The starting design is an antibody Fv set against a largely helical face of ribonuclease VapC from Hyphomicrobiales. All structures and binding outcomes here are computed predictions, not assay results.

Target: MIGVDTNVLVRLFVDDDHRQHKLAVRFFDERSADDAVFISVVTVVEFFWVMKRTYKRKPAAILDLLTGMLESEDAIFEKADEIRQVIALARQTGADLADLLIARSGQMAGCRTSVTFDQPAAKLASGMELLK

Starting design: VH: QVQLVQSGSELKKPGASVKVSCKASGYMIRLYFINWVRQAPGQGLEWMGWINAGTGKPTYAQGFTGRFVFSLDTSVSTAYLQISSLKAEDTAVYYCARALLTLRPDNVFLNTIDVWGQGTTVTVSS VL: DIQMTQSPSTLSASVGDRVTITCRASQSISNYLAWYQQKPGKAPKLLIYKASSLESGVPSRFSGSGSGTEFTLTISSLQPDDFATYYCQQNYDKPYTFGQGTKLEIK

Co-folded model of the target and the binder:
Amino acid sequence: MIGVDTNVLVRLFVDDDHRQHKLAVRFFDERSADDAVFISVVTVVEFFWVMKRTYKRKPAAILDLLTGMLESEDAIFEKADEIRQVIALARQTGADLADLLIARSGQMAGCRTSVTFDQPAAKLASGMELLK
Amino acid sequence: QVQLVQSGSELKKPGASVKVSCKASGYMIRLYFINWVRQAPGQGLEWMGWINAGTGKPTYAQGFTGRFVFSLDTSVSTAYLQISSLKAEDTAVYYCARALLTLRPDNVFLNTIDVWGQGTTVTVSS
Amino acid sequence: DIQMTQSPSTLSASVGDRVTITCRASQSISNYLAWYQQKPGKAPKLLIYKASSLESGVPSRFSGSGSGTEFTLTISSLQPDDFATYYCQQNYDKPYTFGQGTKLEIK
């Protein structure tokens, strides 16, 4: 089992560096259920943010990429069931995936709420409140 | 490793149906589109459309929105092309082919086909 | 639909020749163009993607260039294995149309 960082995932799905893109494609083609790729929650959050903010990709397309990996036997996600639930919620509500994962992580740790300065997050992400 | 293995040749009469299978192996199928490409005898390549293997959502080229159905069974990593009400002009080699879900800056998925199935010949004659 | 026109339709050449095949798009497709090689009875094989990027395992005698509406595939020194039909495909907008093909024959 081999862990990947955000940049490897980005190069797989964004061909702005042809050499690194081809390396990432080969790396993923070489994985199997017995030698799976591991994707941490930290990597999921960073990947979504980088794709959305740096690469200006649409949230729905990014969620589709994550869903494809979650449903693959050759990829193992940290907290896979929580990530699946949060992706479904993001599709239903339009809330940002990272905001929902932050709120979910706080809830699982026993937080009564999570606070933010981001008005869209407070409006759309259940478990978040605007700090006033 | 990476393979797309298609079902065998089909000989059909006009009005019948055919279902071509395309079994994917050696890669994470859900990270790819499966394209369908037609080649009539002595002719060039024609893009029929694709199915997003991650979401199961098909997209058809304009001329293929009726009698042609793309489907996917992810439990056996197999894509299918079904053609109903077969006509003589449906006689062709049908290819499945994978393209990675790569996003362009304009949020359009890039359709670069890197691996092809071996093709399935469908012959429609009375 | 974006029309892809290849020229020539047929090209006769000898081993060792430098050959050039062109592909013209009916509108700008930026660099979203791929080149494929197809031998009789076989599936196509990817040679070049994004106009100029060489696919893994493809010999370096193959090269691609162009952007916008005009694209070229060049074989710098033709080998016996290179006699085939070549197709371009635009990947800019659906439907992802192919050129009509260029048959490269031995002279």

Binder residues carry HC (heavy chain) or LC (light chain), and residues without a prefix are the target's. Numbering runs sequentially along each chain.

CDR-H1 rests against F13, F28 and the stretch from G68 to D74. CDR-H3 reaches L12, R57 and L65 and forms a salt bridge with D29, while the light chain meets D15, H18 and K22. Each trial modifies the parent, meaning the best design so far.

HC T102 grazes L12 through D15 and H21, and the backbone of HC R104 hydrogen-bonds to R57. Is the HC T102M/R104E variant predicted to bind more strongly? No, it appears to bind far more weakly. No reliable pose emerges, so contacts cannot show which substitution is responsible.

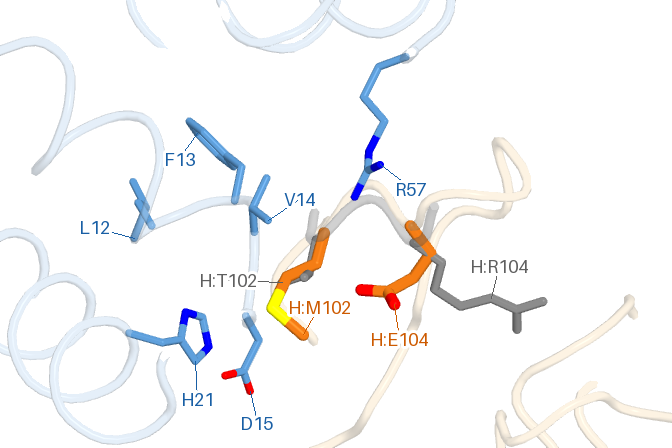
HC T102M/R104E near F13, D15, H21 and R57, with old side chains gray, new ones orange and target residues blue. In every panel, a dashed line is a polar contact in that particular model; the text follows the consensus of the predictions, so the two can differ.

HC R30 lies against G68 and hydrogen-bonds to the E71 backbone, while LC L54 skims K22. Is HC R30H/LC L54Y likely to make the binder stickier? No, likely about unchanged, and the parent stays. Histidine still meets G68 and E71, and the LC Y54 backbone bonds to H18, but some CDR-H1 packing slips. Gains and losses may cancel.

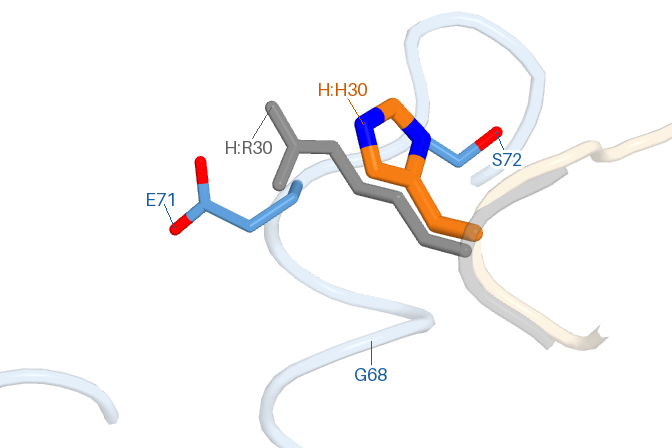
HC R30H beside G68, E71 and S72.

HC Y27 lightly touches D29 and D74, and HC F109 rests on L65. What verdict would you give HC Y27L/F109H? Unfavourable; predicted binding goes down. Leucine keeps the faint contacts, but histidine only brushes L65. A smaller, more polar ring probably covers that hydrophobic side chain less well, though either substitution could contribute.

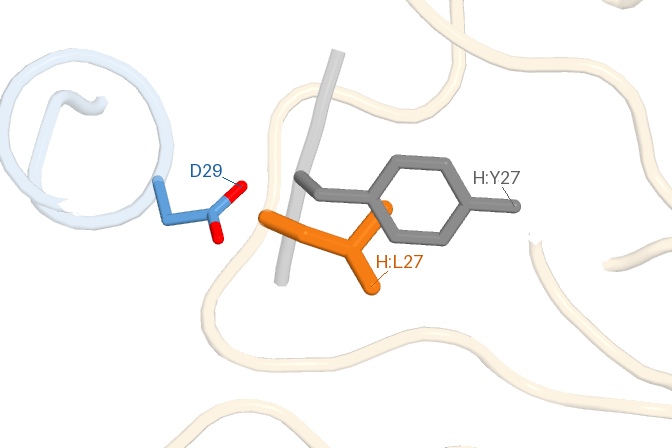
HC Y27L beside D29.

HC R98 makes the salt bridge to D29, and HC N107 hydrogen-bonds to the backbones of K56 and K58. Would you rate HC R98Y/N107T positive, negative or null for affinity? Strongly negative in the prediction, with no dependable placement on the target. Tyrosine lacks the charge for the bridge, and threonine may be too short to reach those backbones.

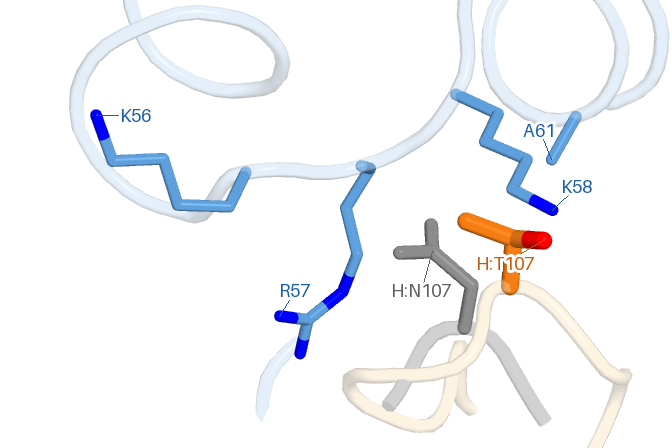
HC N107T near K56, R57 and K58.

HC M28 nestles among F28, R31, S72 and D74, and HC L101 leans on L65. Is HC M28S/L101I predicted to bind more strongly? No, it appears much weaker, and its pose is uncertain. Serine may leave the methionine's niche underfilled, while isoleucine's branching near the backbone could disturb CDR-H3.

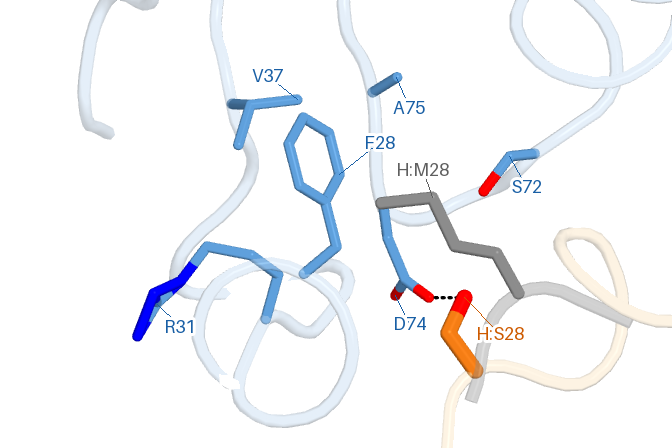
HC M28S among F28, R31, S72 and D74.

HC L103 contacts R57 and A61, and its backbone hydrogen-bonds to F13 and R57. Is HC M28I/L103S, which also replaces the methionine beside F28, likely to make the binder stickier? No, likely far less sticky, with no trustworthy pose. Serine keeps the backbone groups, but losing the leucine's bulk might stop them from being held in place.

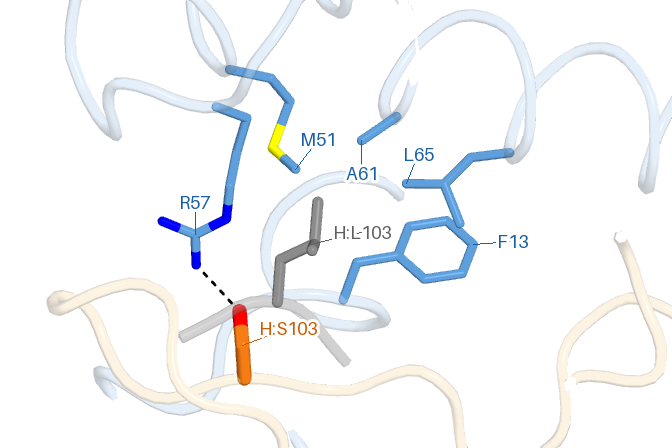
HC L103S near F13, R57 and A61.

HC Y32 sits at the fringe of V25 and D29, close to the HC R98 salt bridge. What is your verdict on HC Y32R/R98K? Unfavourable; computed binding falls. The new arginine only grazes F13, the lysine finds no lasting partner, and HC M28 leaves F28 and R31. Positive charge alone seems insufficient here, and pairing with D29 may need arginine's reach at HC position 98.

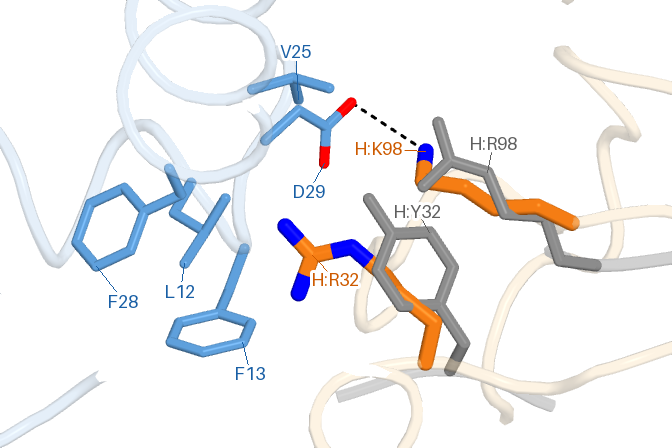
HC Y32R/R98K near F13, V25 and D29.

HC L31 covers F13, G68 and M69, and LC Y49 lies along K22. Is HC L31P/LC Y49L positive, negative or null for affinity? Negative, the prediction says. Proline keeps F13 and G68 and trades M69 for L65, while LC L49 meets H18 instead of K22. HC M28 and HC R30 lose packing, suggesting that proline's rigid backbone shifts CDR-H1.

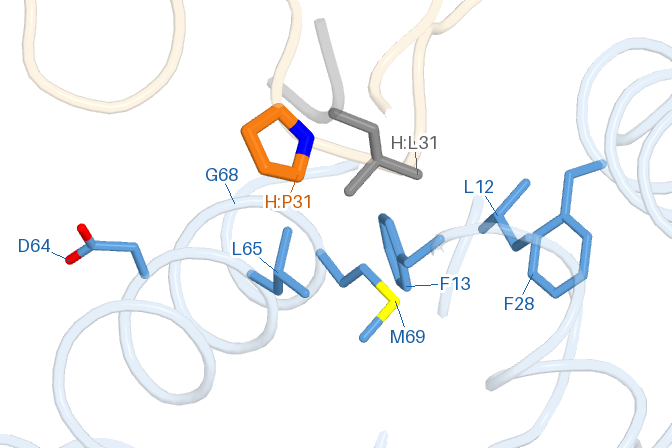
HC L31P among F13, L65, G68 and M69.

HC F33 has no persistent target contact, unlike HC M28 in its niche by F28. Is HC M28I/F33P predicted to bind more strongly? No, it appears comparable, and it is not kept. Isoleucine holds R31 and D74, while neighbours take over F28 and S72. Since HC M28I is tolerated here, HC L103S becomes the likelier cause of the earlier large drop.

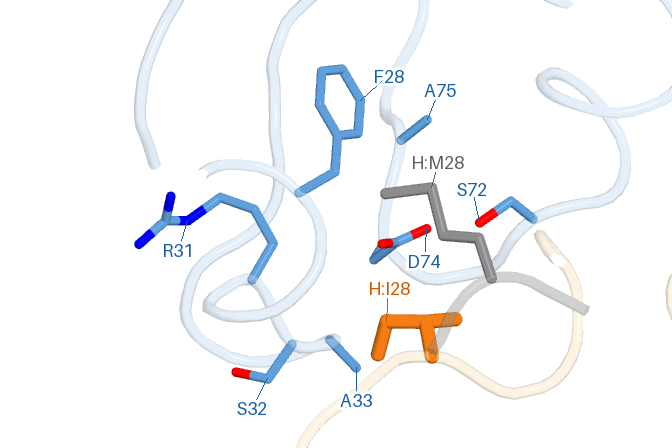
HC M28I among F28, R31, S72 and D74.

Recall that HC R30 bonds to the E71 backbone and LC Y49 rests against K22. Is HC R30E/LC Y49S likely to make the binder stickier? No, likely much less sticky, and the pose is unresolved. Histidine is tolerated at HC position 30, but glutamate may be repelled by E71. Serine may also offer K22 too little surface.

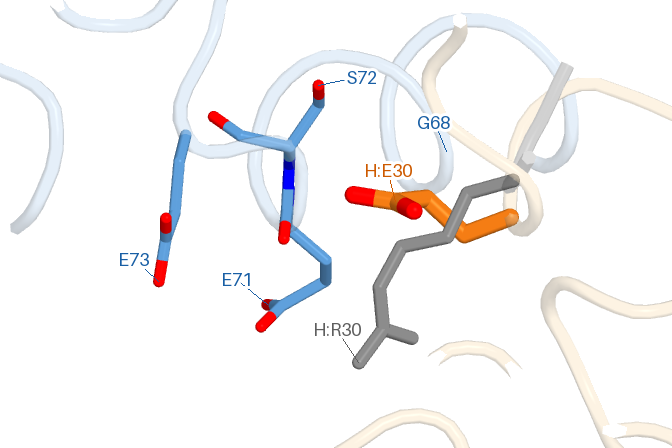
HC R30E, laid onto the parent's pose, near G68, E71 and E73.

HC G54 just reaches G68, and HC L103 lies against R57 and A61 while bonding to the F13 backbone. What verdict would you give HC G54N/L103Y? Favourable; predicted binding goes up, and this becomes the parent. Asparagine hydrogen-bonds to the D64 backbone. Tyrosine stays against R57, its backbone now pairs with both F13 and D15, and HC T102 settles onto D15 and H21. The gain may come from the new CDR-H2 contact, a better seated CDR-H3, or both.

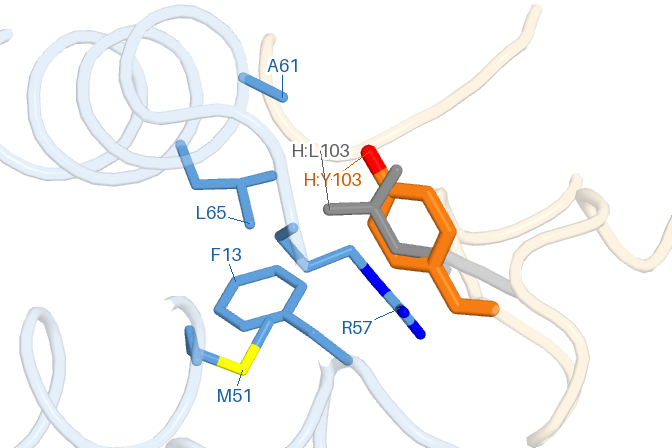
HC L103Y near F13, R57, A61 and L65.

In this parent, HC L31 still covers F13, G68 and M69, but LC Y49 only skims H18 and K22. How would you rate HC L31I/LC Y49N for affinity? Positive in the prediction, so both substitutions carry forward. Isoleucine retains F13 and G68, and asparagine merely brushes H18, which explains little. The benefit may be indirect, since HC M28 gains A75 and LC S53 hydrogen-bonds to K22.

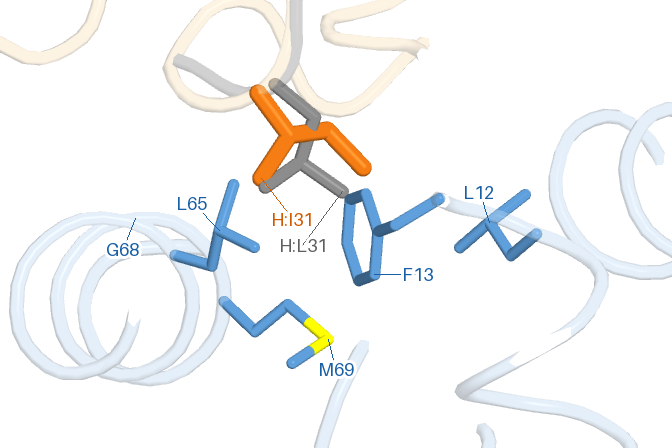
HC L31I among F13, G68 and M69.

HC T55 grazes D64, and HC Y103 rests on R57 with backbone bonds to F13 and D15. Is HC T55W/Y103F predicted to bind more strongly? No, it appears far weaker. Tryptophan adds bulk without closer contact, and phenylalanine keeps R57 and F13 but loses the D15 bond. The tyrosine hydroxyl might help position the loop, though these modest changes hardly explain so large a drop.

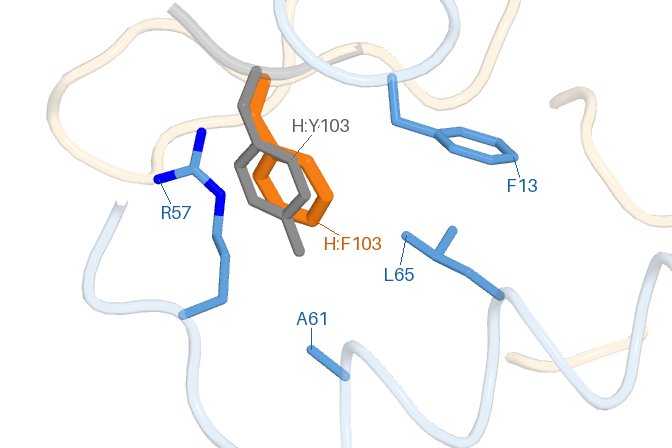
HC Y103F near F13, R57 and A61.

HC I31 sits against F13 and G68, while LC S56 lightly meets R26. Is HC I31S/LC S56N likely to make the binder stickier? No, likely far less sticky, with no convincing pose. A small polar serine probably covers F13 poorly compared with leucine or isoleucine, although the light-chain substitution may share the blame.

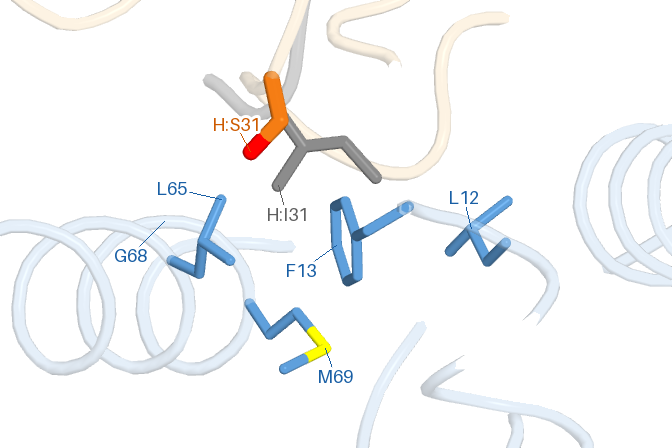
HC I31S among F13, L65 and G68.

HC T102 contacts D15 and H21, next to the backbone bonds of HC Y103. What is your verdict on HC T102D/Y103G? Unfavourable; modelled binding declines. Aspartate gains a salt bridge with R57 and a hydrogen bond to the D15 backbone, but sits near D15's own negative charge. Glycine loses the backbone pairing with F13 and D15. Repulsion and a floppier loop plausibly outweigh the new bonds.

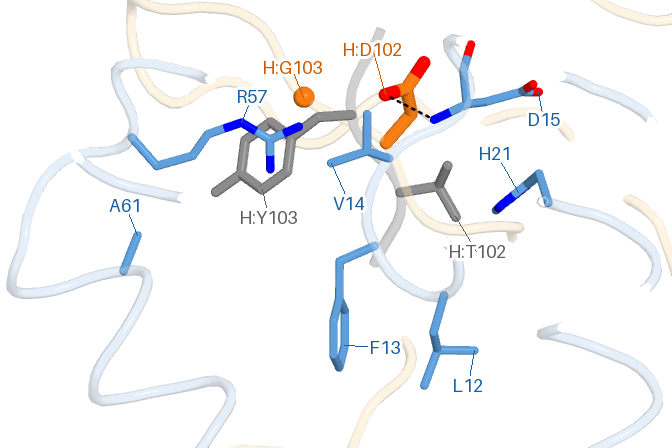
HC T102D/Y103G near F13, D15, H21 and R57.

LC N49 only brushes H18, and LC Y96 makes no lasting target contact. Would you rate LC N49D/Y96F positive, negative or null? Positive for predicted affinity, making this the new parent. Aspartate hydrogen-bonds to H18 and forms a salt bridge with K22, which also pairs with LC E55 while releasing LC S53 and LC L54. LC F96 stays out of contact, so charge matching is the likelier reason, though it is not tested alone.

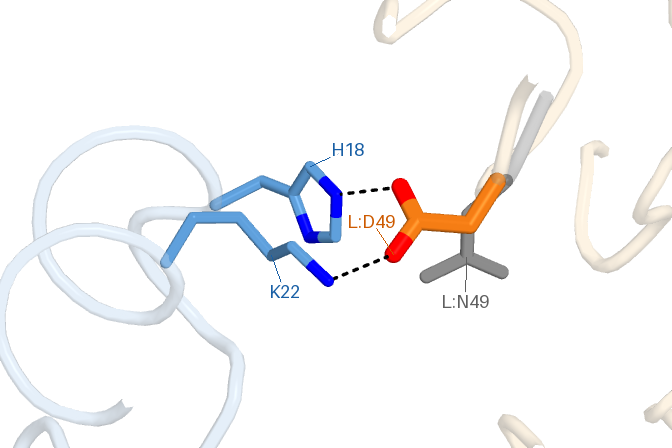
LC N49D beside H18 and K22.

HC Y27 skims D29 and D74, and HC N54 bonds to the D64 backbone. Is HC Y27K/N54K predicted to bind more strongly? No, it appears much weaker. HC K27 reaches D74 and the R31 backbone, but HC K54 loses the D64 bond, and HC Y32 loses one to D29. Neither lysine forms a salt bridge, suggesting that nearby opposite charges cannot replace well-placed hydrogen bonds.

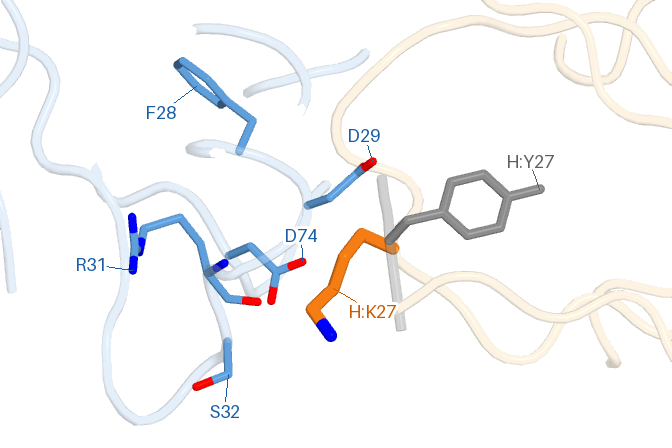
HC Y27K near D29, R31 and D74.

The best design overall therefore carries HC L31I/G54N/L103Y and LC Y49D/Y96F. It is predicted to bind far better than the start, with a confidently modelled interface.

Final design: VH: QVQLVQSGSELKKPGASVKVSCKASGYMIRIYFINWVRQAPGQGLEWMGWINANTGKPTYAQGFTGRFVFSLDTSVSTAYLQISSLKAEDTAVYYCARALLTYRPDNVFLNTIDVWGQGTTVTVSS VL: DIQMTQSPSTLSASVGDRVTITCRASQSISNYLAWYQQKPGKAPKLLIDKASSLESGVPSRFSGSGSGTEFTLTISSLQPDDFATYYCQQNYDKPFTFGQGTKLEIK

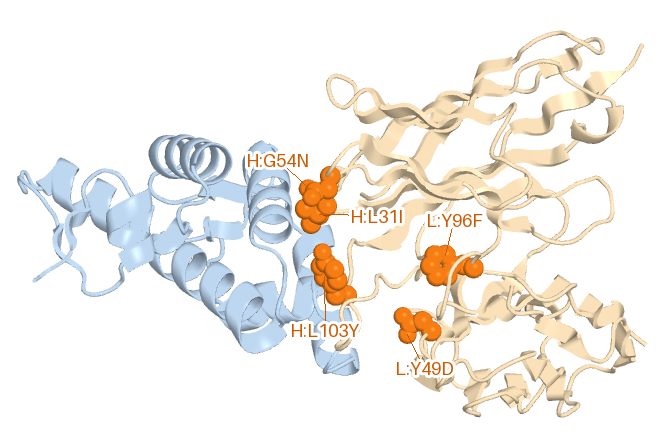
The final complex, with the target pale blue, the binder pale orange and side chains that differ from the start as orange spheres.

What does this target want from a binder? Because substitutions come in pairs, single-position preferences remain inferences. The predictions favour hydrophobic side chains in CDR-H1: methionine or isoleucine at HC 28 near D74, and isoleucine or leucine at HC 31 over F13. They favour arginine at HC 98 for D29, asparagine at HC 54 for the D64 backbone, and tyrosine at HC 103 against R57, with its backbone paired to F13 and D15. On the light chain, they prefer aspartate at LC 49, facing H18 and sharing K22 with LC E55.

They disfavour variants with serine at HC 28, HC 31 or HC 103, proline at HC 31, or glycine at HC 103, as well as those placing acids beside E71 or D15. Even conservative swaps, such as HC R98K and HC Y103F, accompany weaker predicted binding, so preserve the geometry of the polar contacts along with their chemistry.